The target is a response regulator from Cerasicoccus.

Target sequence: MSEIIVVDDDITMIRLVQLHLRRTKIKGHYFQNGAQCLHAATYLRPDLALLDYDLPDMKGTEIMAELRKLPGNENLPVLIFTARTSSELLPTIKGSGVSDVLTKPFSPTNLIRKIESLLPKE

Starting nanobody, numbered sequentially along the chain: EVQLVESGGGLVQPGGSLRLSCAASGYTGIPIINGWYRQAPGKGREFVAAIDSGGDTYYADSVKGRFTISRDNSKNTVYLQMNSLRAEDTAVYYCAALYEGPKPSYYWGQGTQVTVSS

Predicted structure:
């Protein structure tokens, strides 16, 4: 069973992801800020991290850097989703070592497809 | 600068007990969470146990019921009581802590060797 971490300060987005993951064999762990995510990452072994870029305490890319310091997470797949589409910021995010980026708004079907494509093959 | 120093490792027979300590210096306050990881020869590090600032505890399935994590805040020290030790518990044990700081960051100790052999 694959496990993922999901971080977004928007509870509606968390509920949307949770709803669509219920139809899958993927277990989600949901957090609303970077500190909560990193706390849980101390004892979780996620297969992928789905991170909002703008969070109250950290940027999603900063969370990615800290997650990848943990043993077994050096190559953790990271999907960043963001409402930011500026010609300056989006290429910077894509160049930061993330596995993929989704801009908001996005379809739930596309989100699930991207998650499944990034998860380690069994 | 934050420094974590592990101690209490050693050689013990199967079924025996050890208590590991992790003393923190260079930071005033309680970390968001302290964790213990271990690395056996030829393997990657794996999670063992953790305790957060609120006192909630977390354990890997392989150690539940045998290991107990605790913290003494007056000494900035985290303990791992290891009972009913098995050969599979042989590893270098590492302490980790997540501190809030300007941004949340992990810090690691240097490790202490635990060897379980008959």
């Amino acid at each position: 069973m694959s496990e993922i971490i999901v971080v977004d300060d928007d509870i509606t987005m968390i509920r949307l992801v949770q709803l669509h993951l219920r139809r899958t064999k993927i277990k989600g762990h949901y957090f609303q800020n970077g500190a909560q995510c990193l706390h849980a990452a101390t004892y979780l072994r996620p297969d992928l991290a789905l991170l909002d870029y703008d969070l109250p305490d950290m940027k999603g890319t900063e969370i990615m850097a800290e997650l990848r310091k943990l043993p077994g997470n050096e190559n953790l797949p990271v999907l960043i989703f963001t409402a930011r589409t500026s010609s300056e910021l989006l290429p910077t995010i894509k160049g930061s070592g993330v596995s993929d980026v989704l801009t908001k708004p996005f379809s739930p079907t596309n989100l699930i497809r991207k998650i499944e494509s990034l998860l380690p093959k069994e | 600068e934050v420094q974590l120093v592990e101690s209490g490792g050693g050689l013990v027979q199967p079924g025996g007990s050890l208590r590991l300590s992790c003393a923190a210096s260079g930071y005033t306050g309680i970390p968001i969470i302290n964790g213990w990881y271990r690395q056996a020869p030829g393997k990657g590090r794996e999670f063992v146990a953790a305790i957060d600032s609120g006192g909630d505890t977390y354990y890997a399935d392989s150690v539940k019921g045998r290991f107990t994590i605790s913290r003494d805040n007056s000494k900035n020290t985290v303990y791992l009581q290891m009972n009913s030790l098995r050969a599979e518990d042989t590893a270098v044990y590492y302490c980790a802590a997540l501190y809030e700081g300007p941004k949340p960051s992990y810090y690691w100790g240097q490790g202490t060797q635990v060897t379980v052999s008959s």

Every structure and outcome here is computed, with effects judged by comparing predicted interfaces rather than by measurement.

Q: Is a variant with aspartate in place of the binder's Ser105 predicted to bind better or worse than the starting design, our first template?

A: Worse; predicted binding drops. Ser105, in the CDR3 loop, only grazes the target's Glu66, and with aspartate there the binder finds no reliable placement. Two neighbouring negative charges may repel each other. The template stays.

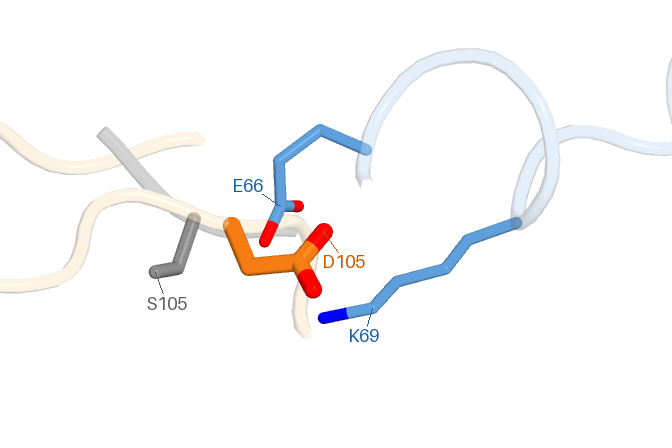
Aspartate (orange) in place of Ser105 (gray), overlaid on the template's pose, with the target's Glu66 and Lys69 in blue. Each close-up shows one of several predicted models, with close polar atoms joined by dashes; the discussion ignores those that don't recur across predictions.

Q: Can glutamine in place of Glu100, also in CDR3, out-bind the template in the prediction?

A: Yes, it can. Glu100 has no lasting contact with the target, while glutamine just brushes the target's Ala35. So small a contact explains little; removing a negative charge near a partly acidic surface may matter more. Gln100 joins the template.

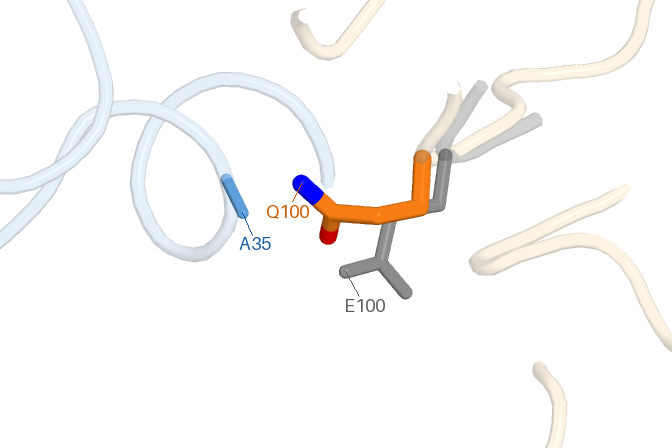
Glutamine in place of Glu100, with the target's Ala35.

Q: What is the predicted verdict on aspartate in place of Tyr106 in CDR3: a help, a hindrance or neither?

A: A large hindrance. Tyr106 lies against the target's Leu38, Glu66 and Leu70. It hydrogen-bonds to Thr42 and the backbone of Leu38, and its own backbone bonds to Glu66. With aspartate, the binding arrangement becomes uncertain. A short, charged side chain is probably a poor cover for two leucines, especially beside a glutamate. Tyrosine stays.

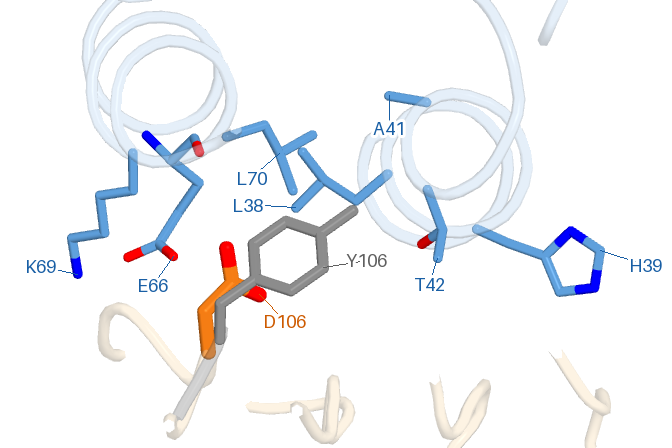
Aspartate in place of Tyr106, overlaid on the template's pose near the target's Leu38, Thr42, Glu66 and Leu70.

Q: With tyrosine in place of Ile33 and glutamate in place of Asp52, is binding expected to be better or worse than the template's?

A: Much worse; predicted binding drops steeply. Ile33, in CDR1, rests on the target's His39, Thr42 and Tyr43, while Asp52, in CDR2, touches His39 and hydrogen-bonds to it. The variant has no dependable pose. Both replacements are larger and could crowd the area around His39, but their effects cannot be separated. Neither is kept.

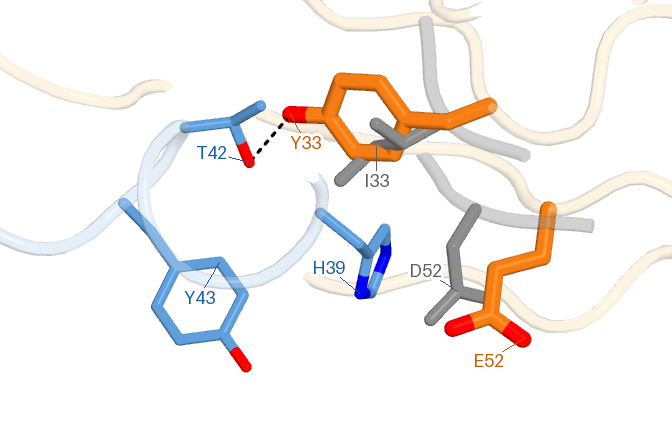
Tyrosine in place of Ile33 and glutamate in place of Asp52, with the target's His39, Thr42 and Tyr43.

Q: Is leucine in place of Tyr106 predicted to out-bind the template?

A: No, it falls short. Leucine keeps the backbone hydrogen bond to the target's Glu66 and leans on Lys69 and Leu70. It gives up the packing against Leu38 and Glu66, along with tyrosine's other two hydrogen bonds. A hydrophobic side chain seems to be enough to hold a pose, but leucine apparently lacks the ring's reach and breadth. The template is unchanged.

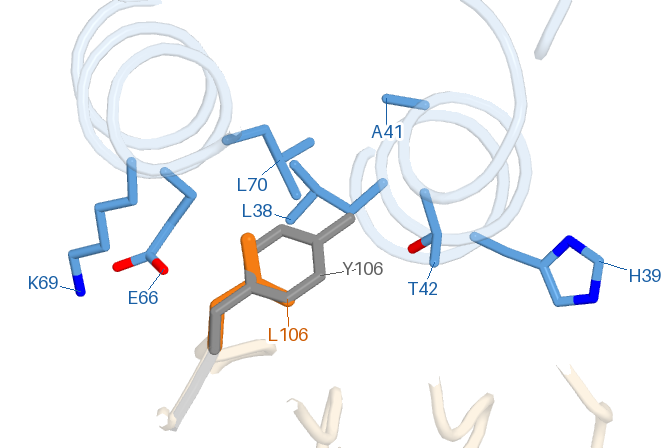
Leucine in place of Tyr106, with the target's Leu38, Glu66, Lys69 and Leu70.

Q: Would leucine in place of Ile33 help predicted binding, hinder it, or do neither?

A: It hinders it greatly. Leucine still meets the target's His39 and Thr42 but no longer Tyr43, and a new contact between the binder's Leu98 and His39 does not compensate. The two side chains are isomers, with isoleucine branching closer to the backbone, so the difference is likely one of shape. Ile33 remains.

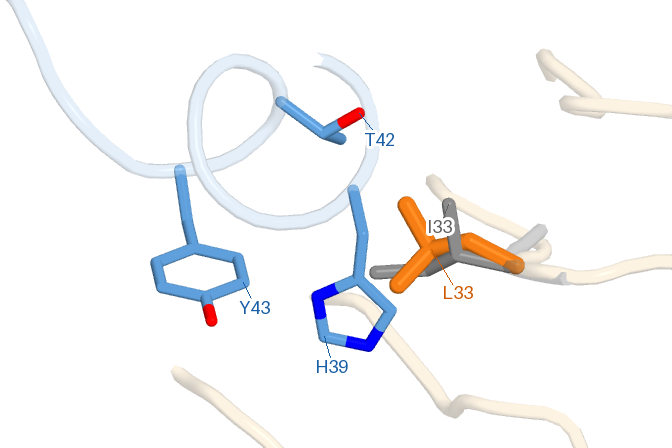
Leucine in place of Ile33, with the target's His39, Thr42 and Tyr43.

Q: If leucine in place of Ile33 comes with histidine in place of Tyr58, is the variant predicted to bind better or worse than the template?

A: Far worse. Leu33 again misses the target's Tyr43, and the binder's Leu98 again picks up His39. Tyr58, in CDR2, spans the target's His39 and Tyr43, whereas the smaller histidine reaches only Tyr43. Leucine alone already causes a large predicted loss, so histidine's share is unclear. Both edits are dropped.

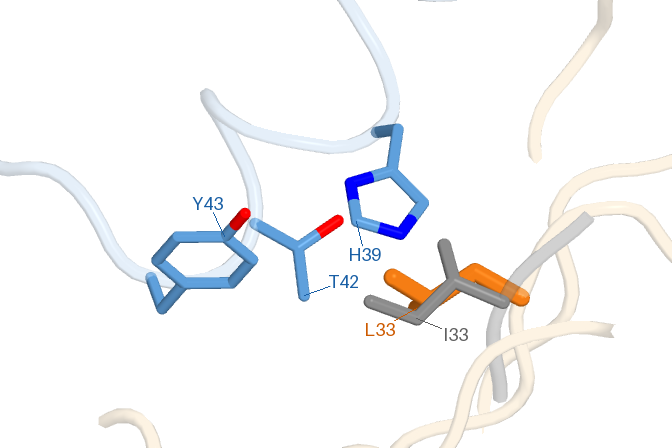
Leucine in place of Ile33 in the paired variant, with the target's His39, Thr42 and Tyr43.

Q: Can a variant with tyrosine in place of Gly101, in CDR3, be expected to out-bind the template?

A: Yes, it can. Neither residue touches the target consistently, so the contacts do not explain the gain. Glycine is unusually flexible, and replacing it may steady the loop, though that is conjecture. Tyr101 is carried forward alongside Gln100.

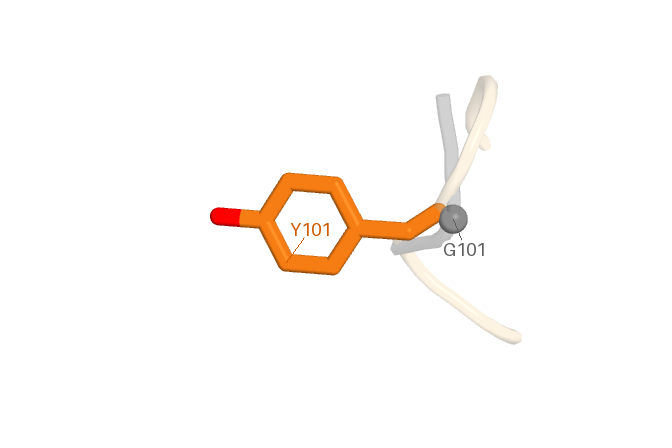
Tyrosine in place of Gly101, with no target residue close enough to be drawn.

Q: How does the prediction judge arginine in place of Tyr106: help, hindrance or neither?

A: A severe hindrance. Tyrosine fits against the target's Leu38, Glu66 and Leu70, but arginine leaves the complex without a trustworthy pose. Although it could in principle pair with Glu66, its flexible, charged side chain probably suits the leucines poorly. Both charges have now fared badly here, and the template stands.

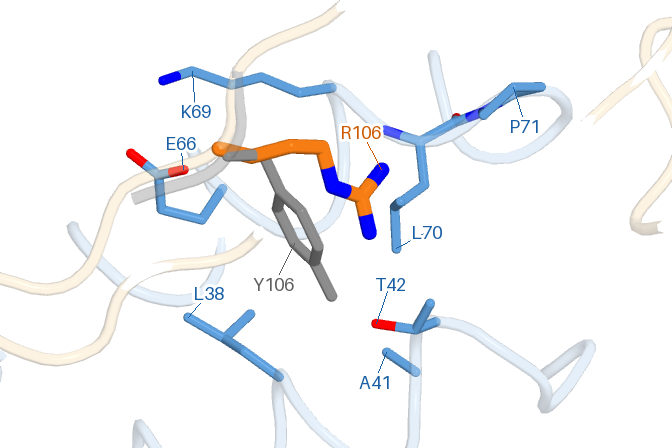
Arginine in place of Tyr106, overlaid on the template's pose near the target's Leu38, Glu66, Lys69 and Leu70.

Q: Take proline in place of Ile33 together with glutamate in place of Ser105. Does predicted binding rise or fall against the template?

A: It falls a long way. Ile33 normally touches the target's His39, Thr42 and Tyr43, and Ser105 skims Glu66; the variant cannot be placed with confidence. Proline could distort CDR1, and glutamate could be repelled by Glu66, as suspected for aspartate. Either or both may be responsible, and neither is retained.

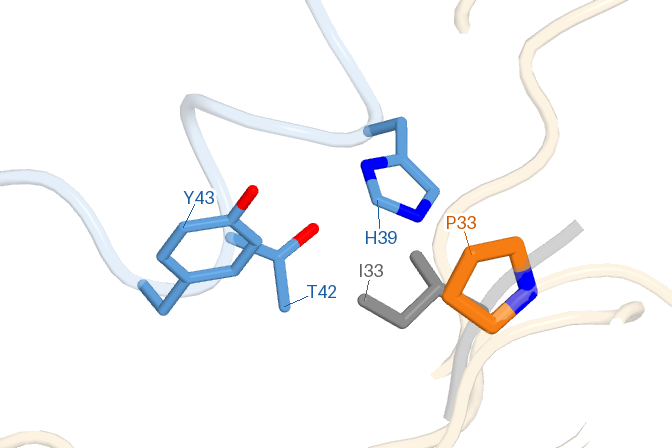
Proline in place of Ile33, overlaid on the template's pose near the target's His39, Thr42 and Tyr43.

Q: Can leucine in place of Ile33, combined with serine in place of Tyr58, beat the template's predicted binding?

A: No, it falls far short. Leu33 loses the target's Tyr43, and Ser58 keeps Tyr43 but loses His39. The binder's Ala50 gains a contact with Tyr43, and Leu98 with His39. However, the hydrogen bonds from Tyr37 to the target's Thr42 backbone and from Asp52 to His39 disappear, as does Tyr106's packing on Glu66. This suggests a shift across the interface, though serine's part in the outcome is not isolated. The template holds.

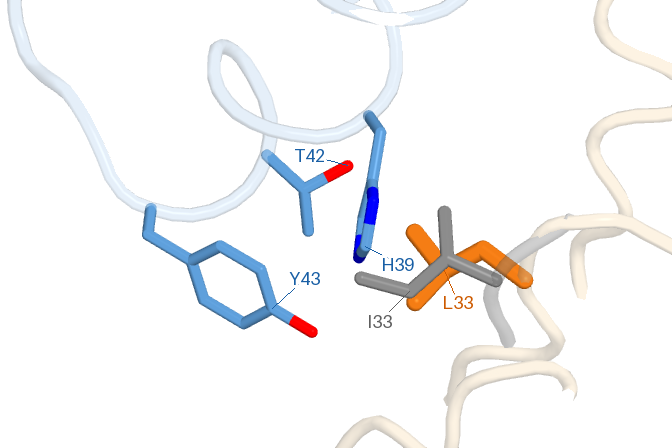
Leucine in place of Ile33 in this two-edit variant, with the target's His39, Thr42 and Tyr43.

Q: What is the computed verdict on threonine in place of Asn34 plus phenylalanine in place of Tyr106: a help, a hindrance or neither?

A: A help. Position 34, in CDR1, makes no steady target contact before or after. Phe106 keeps the packing on the target's Leu38, Glu66 and Leu70 and the backbone hydrogen bond to Glu66. Lacking a hydroxyl, it loses the bonds to Thr42 and the Leu38 backbone, which appear dispensable in this variant. The ring is probably what this site needs, but the gain cannot be assigned to either edit alone. Both enter the template.

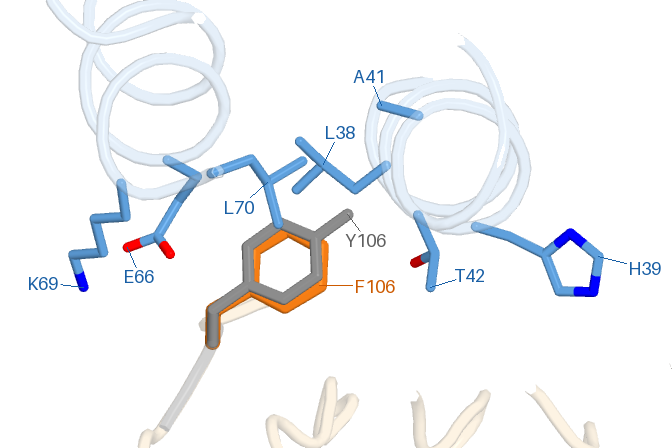
Phenylalanine in place of Tyr106, with the target's Leu38, Thr42, Glu66 and Leu70.

Q: Is a variant with serine in place of Asp56, in CDR2, predicted to bind better or worse than this template?

A: Neither; it is about the same. Both side chains stay out of regular contact with the target, so the charge removed here seems to matter little. The template keeps Asp56.

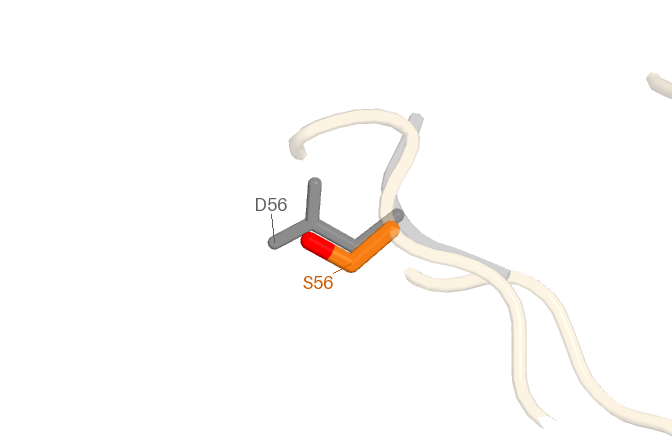
Serine in place of Asp56, with no target residue near enough to appear.

Q: Can lysine in place of Ser105 out-bind the template, as modelled?

A: No, it roughly ties. Lysine lies against the target's Glu66, which serine only brushes, but no salt bridge appears, and the binder's Phe106 loses its own packing on Glu66. One contact may simply replace another. The position seems to tolerate positive charge better than negative, without profiting from it. Ser105 stays.

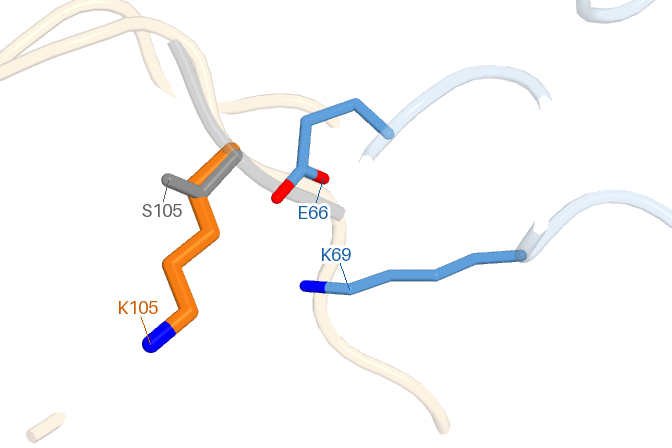
Lysine in place of Ser105, with the target's Glu66 and Lys69.

Q: On the present template, which carries Thr34, Gln100, Tyr101 and Phe106, is leucine in place of Ile33 a predicted help, a hindrance or neither?

A: A hindrance, though a smaller one than before. This time leucine touches all three of the target's His39, Thr42 and Tyr43. In the binder's framework, Tyr37 gains packing on Thr42 while Trp108 loses Leu70. Missing Tyr43 therefore cannot be the whole explanation for leucine's results; its shape may subtly change how the binder sits. Isoleucine is kept.

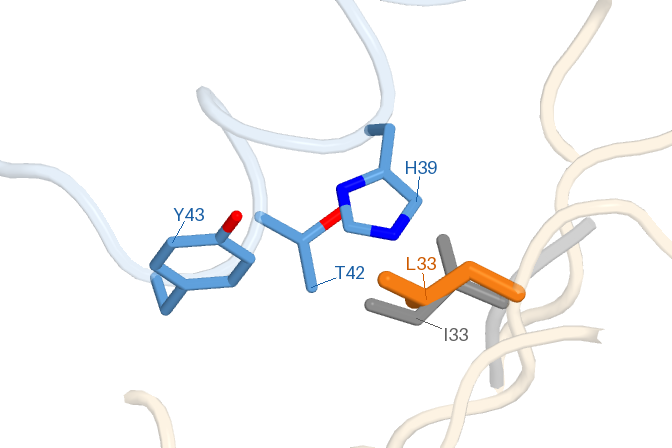
Leucine in place of Ile33 on the updated template, with the target's His39, Thr42 and Tyr43.

Q: With serine in place of Thr57 and lysine in place of Ser105, should we expect better or worse binding than the template's?

A: Neither; the prediction is much the same. Position 57, in CDR2, has no stable target contact with either residue. Lys105 again settles against the target's Glu66 as Phe106 loses that packing, and the binder's Pro104 adds a contact with the target's Asp57. Since lysine alone also ties, serine appears to change little. Neither edit is adopted.

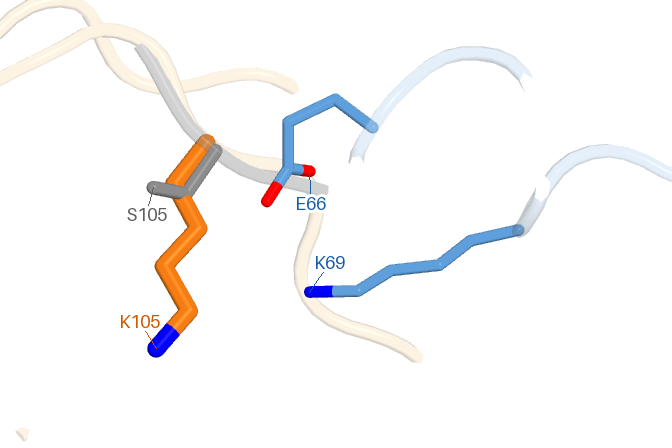
Lysine in place of Ser105 in the paired variant, with the target's Glu66 and Lys69.

Q: Is arginine in place of Tyr58 predicted to out-bind the template?

A: No, they are about level. Arginine keeps the contact with the target's Tyr43, perhaps through its flat, charged end, but loses His39. The binder's Pro104 gains the target's Asp57, while Tyr37 loses its hydrogen bond to the Thr42 backbone, Phe47 loses Thr42 and Trp108 loses Leu70. The contacts do not explain why these losses cost so little. Tyr58 remains.

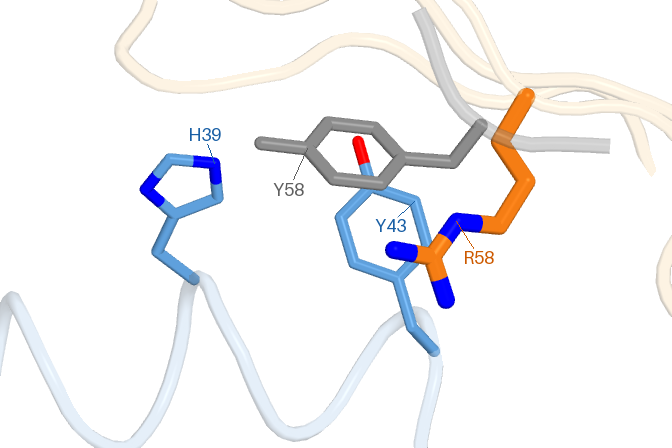
Arginine in place of Tyr58, with the target's His39 and Tyr43.

The best design overall carries threonine in place of Asn34, glutamine in place of Glu100, tyrosine in place of Gly101 and phenylalanine in place of Tyr106. It is predicted to bind far better than the starting nanobody, and its interface is modelled with confidence.

Final sequence: EVQLVESGGGLVQPGGSLRLSCAASGYTGIPIITGWYRQAPGKGREFVAAIDSGGDTYYADSVKGRFTISRDNSKNTVYLQMNSLRAEDTAVYYCAALYQYPKPSFYWGQGTQVTVSS

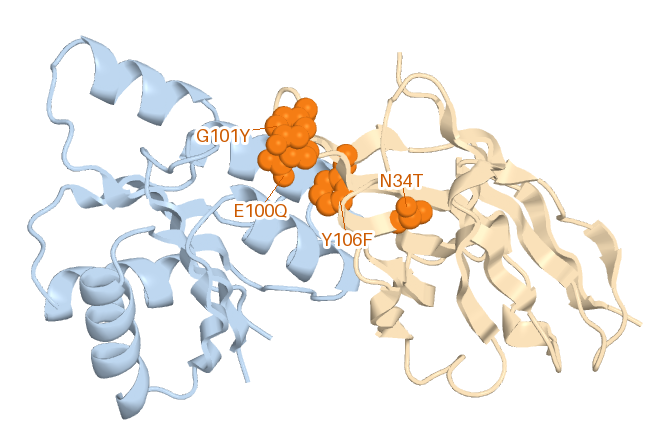
The whole final complex, with the target pale blue, the binder pale orange and the side chains that differ from the start as orange spheres.

For this target, the predictions favor close coverage of the helical face bearing Leu38, His39, Thr42 and Tyr43. Isoleucine is preferred at binder position 33, where it touches the last three. Around it, Ile32, Asp52, Tyr58 and Leu98 meet the target's His39, with Asp52 supplying a hydrogen bond, and Phe47 and Tyr58 meet Tyr43. Position 58 can also take arginine at little predicted cost.

The predictions also favor an aromatic ring at binder position 106, set against the target's Leu38, Glu66 and Leu70; the best design has no hydroxyl there. Nearby, the binder's Lys103 forms a salt bridge with Glu62, and Pro104 rests on Ala35 and Met58. Framework residues Tyr37, Arg45 and Trp108 gather around the target's Pro71, with Tyr37 also bonding to the Thr42 backbone. These supporting residues were never edited, so their importance is inferred from contacts alone. At the edge of the interface, glutamine at binder position 100 and tyrosine at 101 are favored despite touching the target little or not at all.

The predictions argue against either charge or leucine at binder position 106, aspartate at 105, and even the modest change to leucine at 33. Tyrosine or proline at 33 and glutamate at 52 or 105 also call for caution, although each appeared only as part of a pair.